# Mutating a minibinder against a bacterial antitoxin

The target is a bacterial antitoxin, possibly a single domain of the full protein.

Target sequence: MDRSEKKLLFDISTAIENIENYIGPQKVFEEYDSNAMLQDAVERNIEIIGEAVNRLLGINPDIKITNSRRIVDARNKIIHGYDTIENSQIWGIIIIHLPVLKAEVDHLLAK

The starting design is a 92-residue minibinder: GYSKALRKAVDKLLAFIKKIMEEENWEEKMESIFSDLRDKGMAIEVSADDATVDMGVDKNGIIHLLIENNGDSKDVKYKSAESVKELIEILQ

Here is the predicted structure of the unmutated complex.
């Protein structure tokens, strides 16, 4: 695996861990939905993840990362402001899709 | 309640669950599916038209749903369930 590829995978894993630490172990949507500072911190890390996934797909289009489209789309909505992104959508990404991505990234890093 | 745009995708997941429940050993099969989602870092996605329903299971066994209309970014719902019974209630 390319050194650039490993760096991008590590950045993705780290940003997911940041989000997990920020939202806490109880994972309560209402706490997230009512906290603008937390929302900003999570969105910042989703931007990092989406950018890294984009660059990773550019380097290795065959890499085994599922549902990359959802994460990249969320990043694009956050940075471009063309559509507002709903807190429920970000939350679903955090709770449903980030664990899948984390497992895939960690597996690739362990090779 | 779900919008008309979301209903078809929600019904597709509901039908999948109900089909499993027709089997004699459905409780074991359902637990196996949920264990795979929880333990293998997986999610189920069903789609109909512009709508999708994603289902995952967290480490505490809570079922999570993201239900969204790709044609209308404001038509999105997040739901959670602690049991198959509650999951069915949410999808109906």
């Amino acid at each position: 695996m390319d050194r650039s590829e490993k760096k991008l995978l590590f950045d993705i894993s780290t940003a997911i861990e940041n989000i997990e630490n920020y939202i806490g172990p109880q994972k309560v949507f209402e706490e997230y939905d009512s906290n603008a500072m937390l929302q900003d911190a999570v969105e910042r890390n989703i931007e990092i993840i989406g950018e890294a996934v984009n660059r990773l797909l550019g380097i290795n289009p065959d890499i085994k990362i599922t549902n990359s489209r959802r994460i990249v789309d969320a990043r694009n909505k956050i940075i471009h402001g063309y559509d507002t992104i709903e807190n429920s959508q970000i939350w679903g990404i955090i709770i449903i899709h980030l664990p899948v991505l984390k497992a895939e990234v960690d597996h690739l890093l362990a090779k | 309640g779900y919008s008309k745009a979301l209903r078809k995708a929600v019904d597709k997941l509901l039908a999948f669950i109900k089909k499993i429940m027709e089997e004699e050993n459905w409780e074991e099969k359902m637990e196996s599916i949920f264990s795979d989602l929880r333990d293998k870092g997986m999610a189920i996605e069903v789609s109909a038209d512009d709508a999708t329903v994603d289902m995952g299971v967290d480490k505490n066994g809570i079922i999570h749903l993201l239900i969204e209309n790709n044609g209308d970014s404001k038509d999105v719902k997040y739901k959670s369930a602690e049991s198959v019974k509650e999951l069915i209630e949410i999808l109906q």

The site is largely helical. On the target, Arg70 offers a positive charge, and the stretch from Ser88 to Val100 presents polar groups, a small Gly92 and the nonpolar Trp91, Ile95 and Ile96. Loop residues Asn67 and Glu86 lie nearby.

The binder meets this surface with four strands. Its Glu45, Thr52, Asp54 and Glu68 gather around target Arg70, while its His64, Leu66, Val76 and Tyr78 lie along the helical stretch. All structures and binding effects here are computed, not measured. Each mutant is made from, and compared with, the best design so far, called the template.

## 1. L66W/S73N

The L66W/S73N mutant is predicted to perform far worse than the template. Binder Leu66, on strand 3, rests against target Gly92, while loop residue Ser73 only grazes target Lys77, Thr84 and Glu86. The mutant cannot be placed reliably on the target, so its contacts are unknown. Tryptophan may be too large for the space over Gly92, but the two mutations cannot be separated.

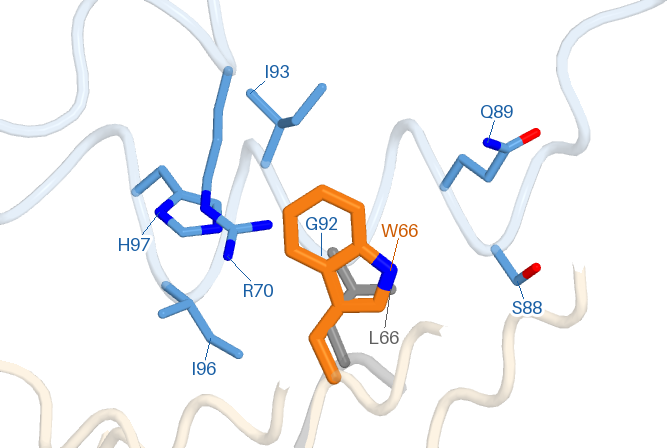
L66W near target Gln89, Gly92 and Ile96, with the old side chain gray, the new one orange and target residues blue. Throughout, dashed lines are the polar contacts of just the one model drawn; the text counts only contacts that most of the models share.

## 2. A43V/S47E

Given A43V/S47E, the binder is expected to surpass the template in binding. In a binder loop, Ala43 hardly reaches target Ile96 and Val100, whereas Val43 settles against Ile96. Position 47, on strand 1, makes no lasting contact as serine or glutamate, and binder Asp54 loses its contact with Ile96. The added nonpolar contact is a plausible cause, though neither mutation is tested alone. Both are carried forward in the new template.

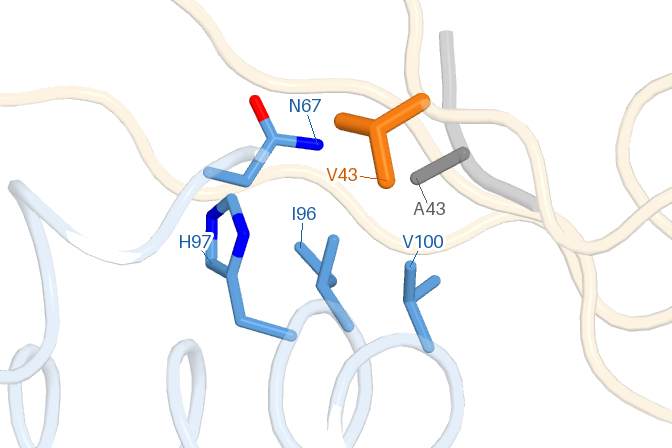
A43V beside target Ile96, His97 and Val100.

## 3. E45Y

Predicted engagement of the target stays about the same with E45Y. On binder strand 1, Glu45 forms a salt bridge with target Arg70. Tyr45 instead hydrogen-bonds to target Asn67 and lies against Asn67, Arg70 and His97. The ring's broader contact seems to make up for the lost charge pair. The template keeps Glu45.

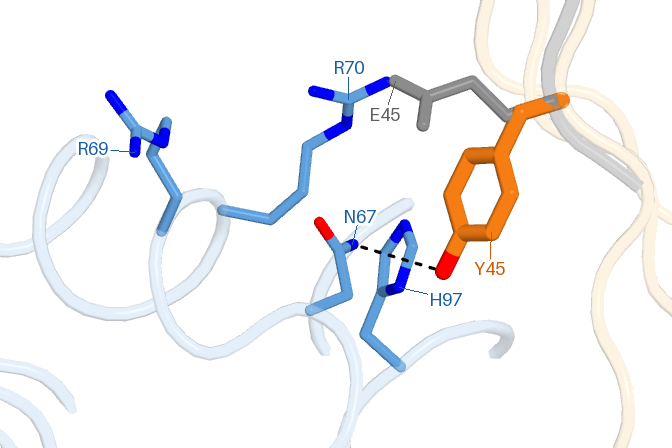
E45Y among target Asn67, Arg69, Arg70 and His97.

## 4. V43R

The modelled affinity of V43R is lower than the template's. Binder Val43 contacts target Ile96. Arg43 keeps that contact, extends to His97 and Val100, and hydrogen-bonds to Asn67, while binder Asp54 regains Ile96. These gains do not explain the decline. One possibility is that confining a flexible, charged side chain on a partly nonpolar patch costs more than it returns.

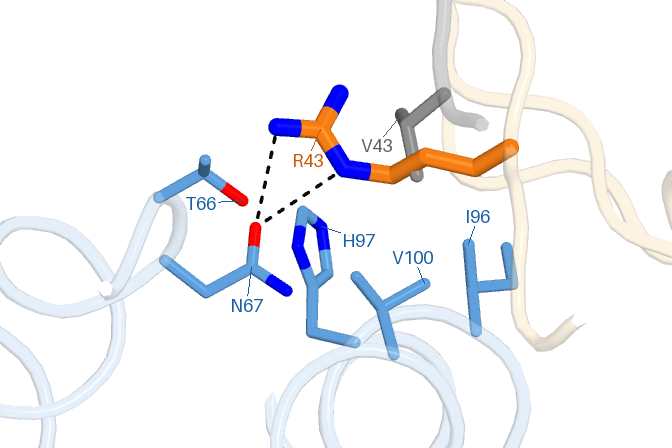
V43R near target Asn67, Ile96, His97 and Val100.

## 5. S73Q

Against the target, S73Q is predicted to do worse than the template. Binder Ser73 skims target Lys77, Glu86 and Gln89, and the longer Gln73 finds no lasting partner. So little contact is lost that the cause is unclear, although serine may suit the shape of this loop better.

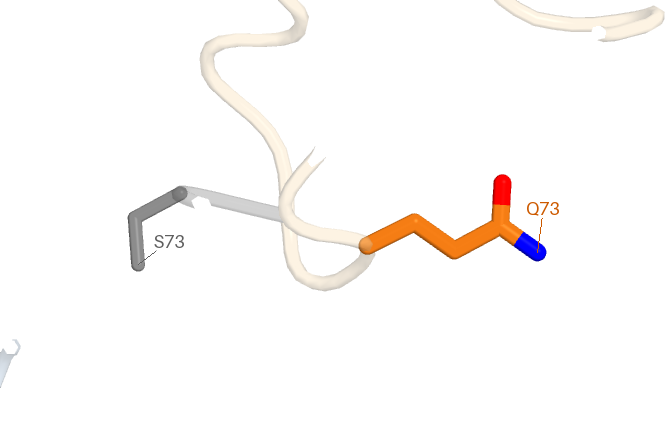
S73Q, with the old binder laid onto the new pose and no target residue close enough to be drawn.

## 6. Y78L

With Y78L, the binder is expected to fall far short of the template. Tyr78, on binder strand 4, lies against target Ser88 and Trp91. With leucine there, no dependable binding arrangement emerges. Leucine is nonpolar but lacks tyrosine's reach, flat ring and hydroxyl, which suggests that greasiness alone is not enough beside Trp91.

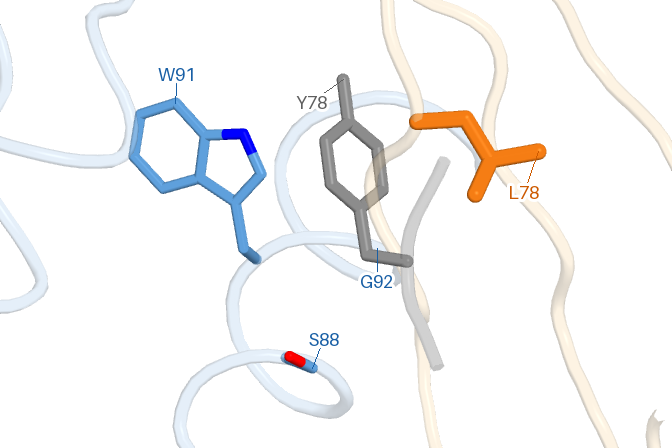
Y78L near target Ser88, Trp91 and Gly92, with the mutant laid onto the earlier design's pose.

## 7. L65I

Computed engagement of the target wanes with L65I. On binder strand 3, both leucine and isoleucine only brush target Ile96, and binder Asp54 picks up contact with that residue. The contacts do not account for the result. Because strand side chains alternate sides, position 65 probably faces the binder's core, where different branching could disturb its neighbors His64 and Leu66.

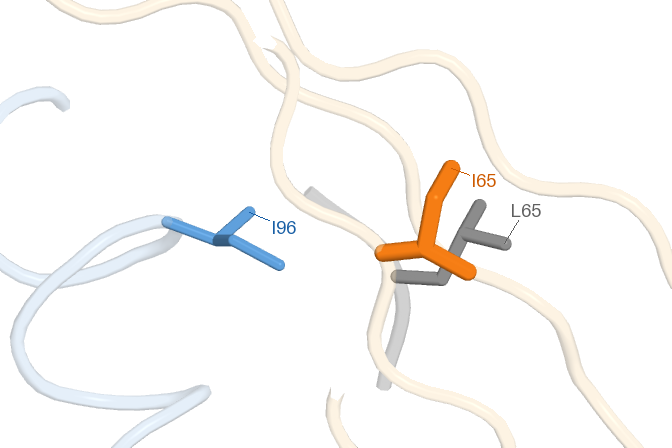
L65I and target Ile96.

## 8. E45D/L66V

The E45D/L66V mutant has a much lower predicted affinity than the template. The shorter binder Asp45 scarcely reaches target Arg70, and the salt bridge is gone. Binder Val66 keeps leucine's contact with target Gly92 and adds Ile96, while Asp54 no longer rests against target His97. Unlike tyrosine, aspartate supplies nothing in place of the bridge, which may contribute, but valine could share the blame.

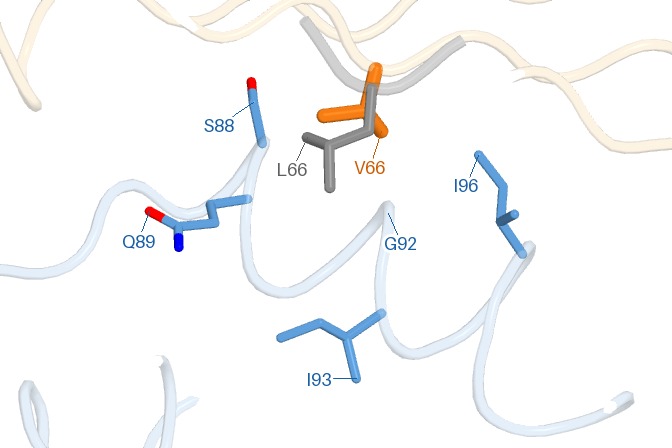
L66V near target Gln89, Gly92 and Ile96.

## 9. E68L

The E68L mutant is predicted to perform far better than the template. Glu68, on binder strand 3, hydrogen-bonds to target Gln89, but its starting salt bridge with Arg70 is absent in the template. Leu68 lies against both Arg70 and Gln89. Elsewhere, binder Val43 gains contact with target His97, and binder Tyr78 with target Gly92.

Arginine and glutamine have hydrocarbon stems beneath their polar tips. Leucine probably covers these stems without the cost of stripping water from a carboxylate. E68L is carried forward in the new template.

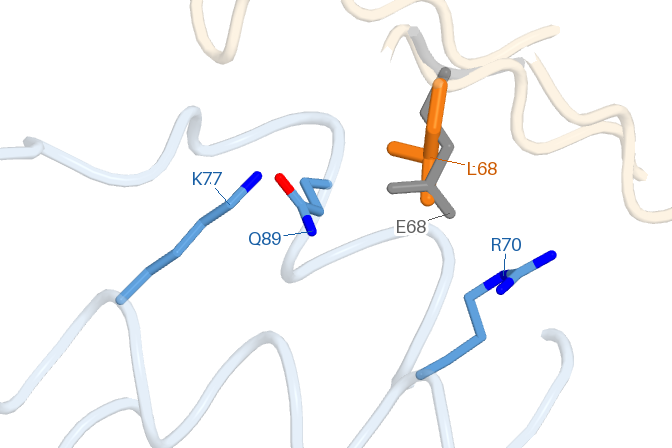
E68L near target Arg70, Lys77 and Gln89.

## 10. L68H

Given L68H, binding is expected to fall short of the template's. Binder His68 touches and hydrogen-bonds to target Arg70 but gives up leucine's contact with Gln89, which binder Leu66 now meets. Binder Thr52 loses its hydrogen bond and contact with Arg70, and Tyr78 loses target Gly92. The new hydrogen bond apparently comes at the expense of the surrounding fit.

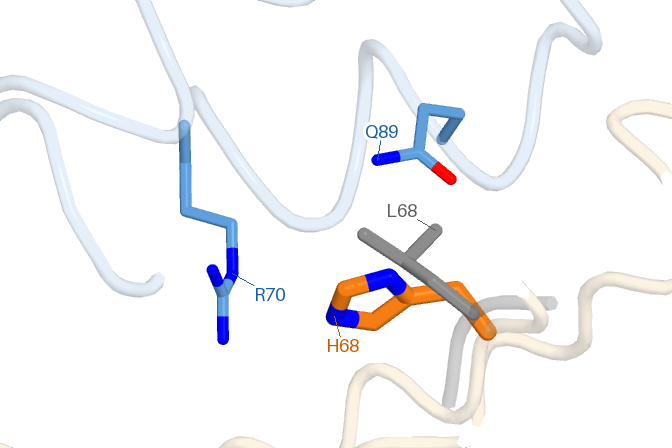
L68H beside target Arg70 and Gln89.

## 11. H64K/L68T

Modelled engagement drops sharply with H64K/L68T. On binder strand 3, Lys64 lies against target Ile95 and Ile96, as histidine does, but brings a charge to this nonpolar patch. The smaller binder Thr68 keeps target Gln89 and loses Arg70, and binder Val76 parts from target Ser88. Either the charge or the reduced coverage could be responsible.

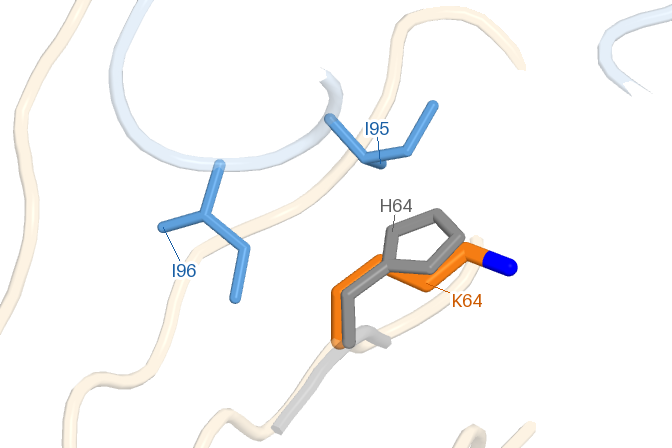
H64K against target Ile95 and Ile96.

## 12. S73T/K74L

Compared with the template, S73T/K74L has a far lower computed affinity. In the binder loop, Thr73 makes firmer contact with target Lys77 than serine does. Binder Lys74, however, forms a salt bridge with target Glu86, and Leu74 has no lasting partner. Losing the charge pair is a likely factor, though the change at 73 may also matter, as it does in S73Q.

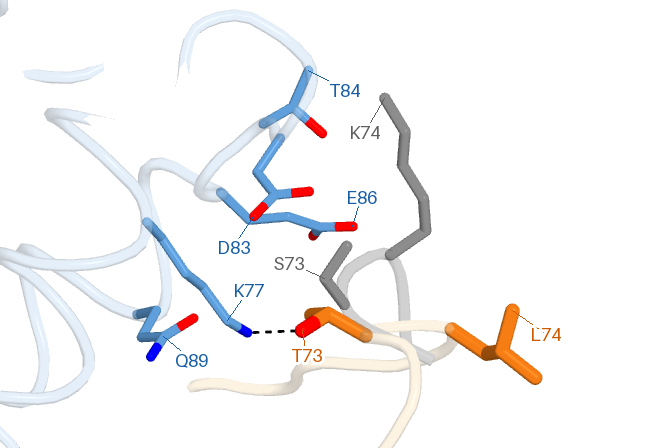
S73T/K74L near target Lys77, Asp83, Thr84, Glu86 and Gln89.

## 13. D54S/L68F

Against the target, D54S/L68F is predicted to fare worse than the template. Asp54, on binder strand 2, forms a salt bridge with target Arg70 and hydrogen-bonds to His97, whereas Ser54 only grazes them. Binder Phe68 retains leucine's contacts with Arg70 and Gln89.

Binder Glu47 gains salt bridges with target Arg69 and Arg70, and Leu66 reaches Gln89, but Thr52 lets go of Arg70 and Val76 of Ser88. The new pairings seem not to replace the original network, although phenylalanine's bulk may also contribute.

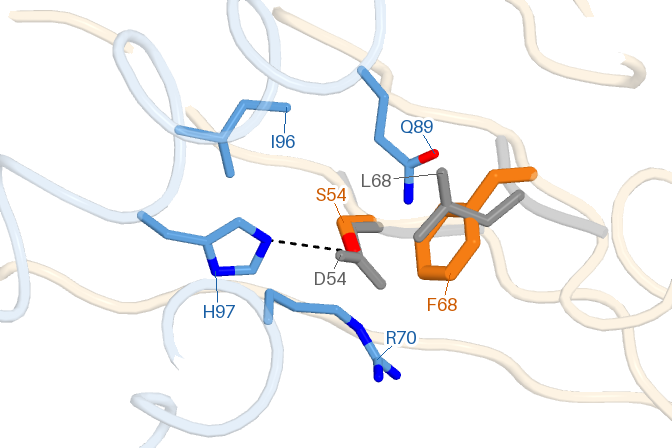
D54S/L68F near target Arg70, Gln89, Ile96 and His97.

## 14. H64F/V76E

With H64F/V76E, the binder is expected to trail the template by a wide margin. Binder His64 covers target Ile95 and Ile96, and Val76, on strand 4, sits against target Glu86, Ser88 and Gln89. The mutant's placement is too uncertain to assign contacts. Glu76 could be repelled by Glu86, but the effect of Phe64 is not isolated.

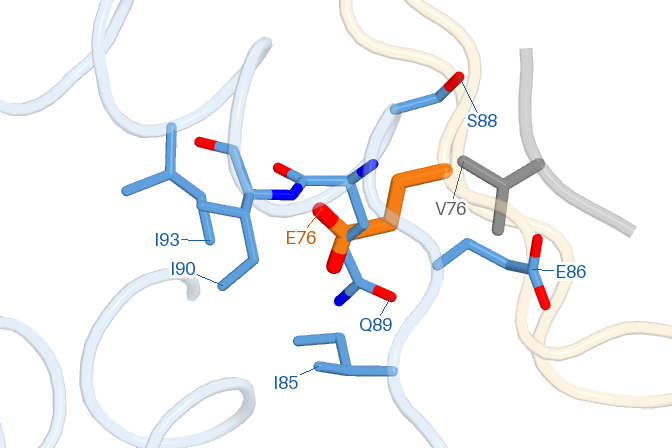
V76E near target Glu86, Ser88 and Gln89, with the mutant laid onto the earlier design's pose.

## 15. L66F

Predicted engagement falls steeply with L66F. Binder Leu66 rests on target Gly92, and with phenylalanine no credible complex is obtained. Glycine's lack of a side chain lets a partner approach the helix closely, and a rigid ring may hold the binder's sheet away. This single mutation supports the crowding suspected with tryptophan.

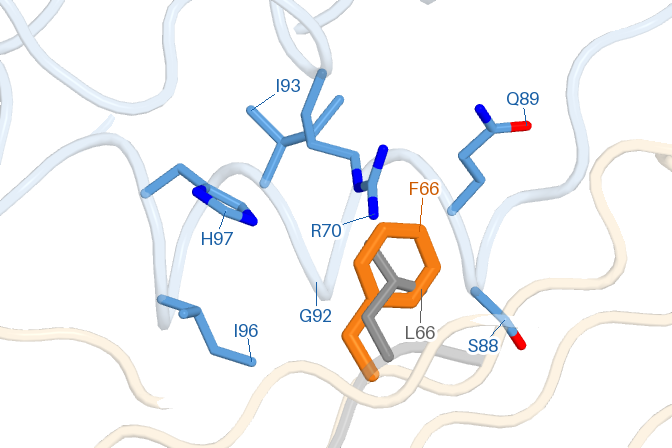
L66F near target Gln89, Gly92, Ile93 and Ile96.

## 16. E45R/H64T

The modelled affinity of E45R/H64T is far below the template's. Binder Arg45 touches target Arg70, replacing a salt bridge with neighboring positive charges. Binder Thr64 still contacts target Ile95 and Ile96. Binder Tyr78 gains Ile95, while Thr52 no longer rests against Arg70. Repulsion is a reasonable explanation, but the smaller residue at 64 may contribute too.

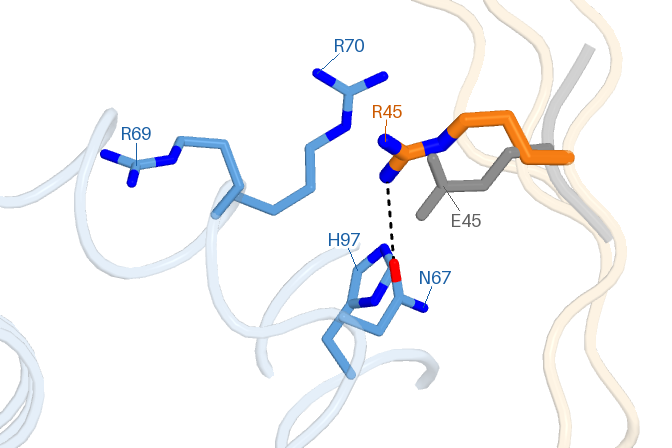
E45R among target Asn67, Arg69, Arg70 and His97.

## What the target favors

The best design is mutant 9, carrying A43V/S47E/E68L. It is predicted to bind far better than the starting design, with a confidently modelled interface.

Final sequence: GYSKALRKAVDKLLAFIKKIMEEENWEEKMESIFSDLRDKGMVIEVEADDATVDMGVDKNGIIHLLILNNGDSKDVKYKSAESVKELIEILQ

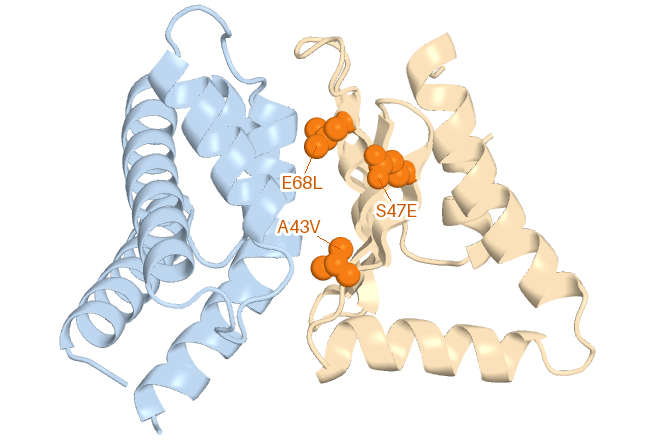
The final complex, with the target pale blue, the binder pale orange and side chains that differ from the start as orange spheres.

Around target Arg70, the predictions favor both polar and nonpolar partners. Binder Glu45 and Asp54 supply salt bridges, Thr52 adds a hydrogen bond, and Leu68 spans Arg70 and Gln89. Leucine at 68 is the clearest single gain, outdoing glutamate and histidine. Tyrosine serves about equally well at 45.

Along the target helix, the predictions favor compact Val43 against Ile96 and His97, mid-sized Leu66 over Gly92, and aromatic Tyr78 beside Trp91. Binder His64 covers Ile95 and Ile96, while Val76 and the positive Lys74 meet Glu86. These three are changed only in double mutants, so their individual importance is less certain. Ser73 and Leu65 are best retained despite their faint contacts.

The predictions disfavor a large ring at binder position 66, arginine at 43 and leucine at 78. Less directly, they argue against like charges beside target Arg70 or Glu86, and against shortening the binder's acidic side chains around Arg70.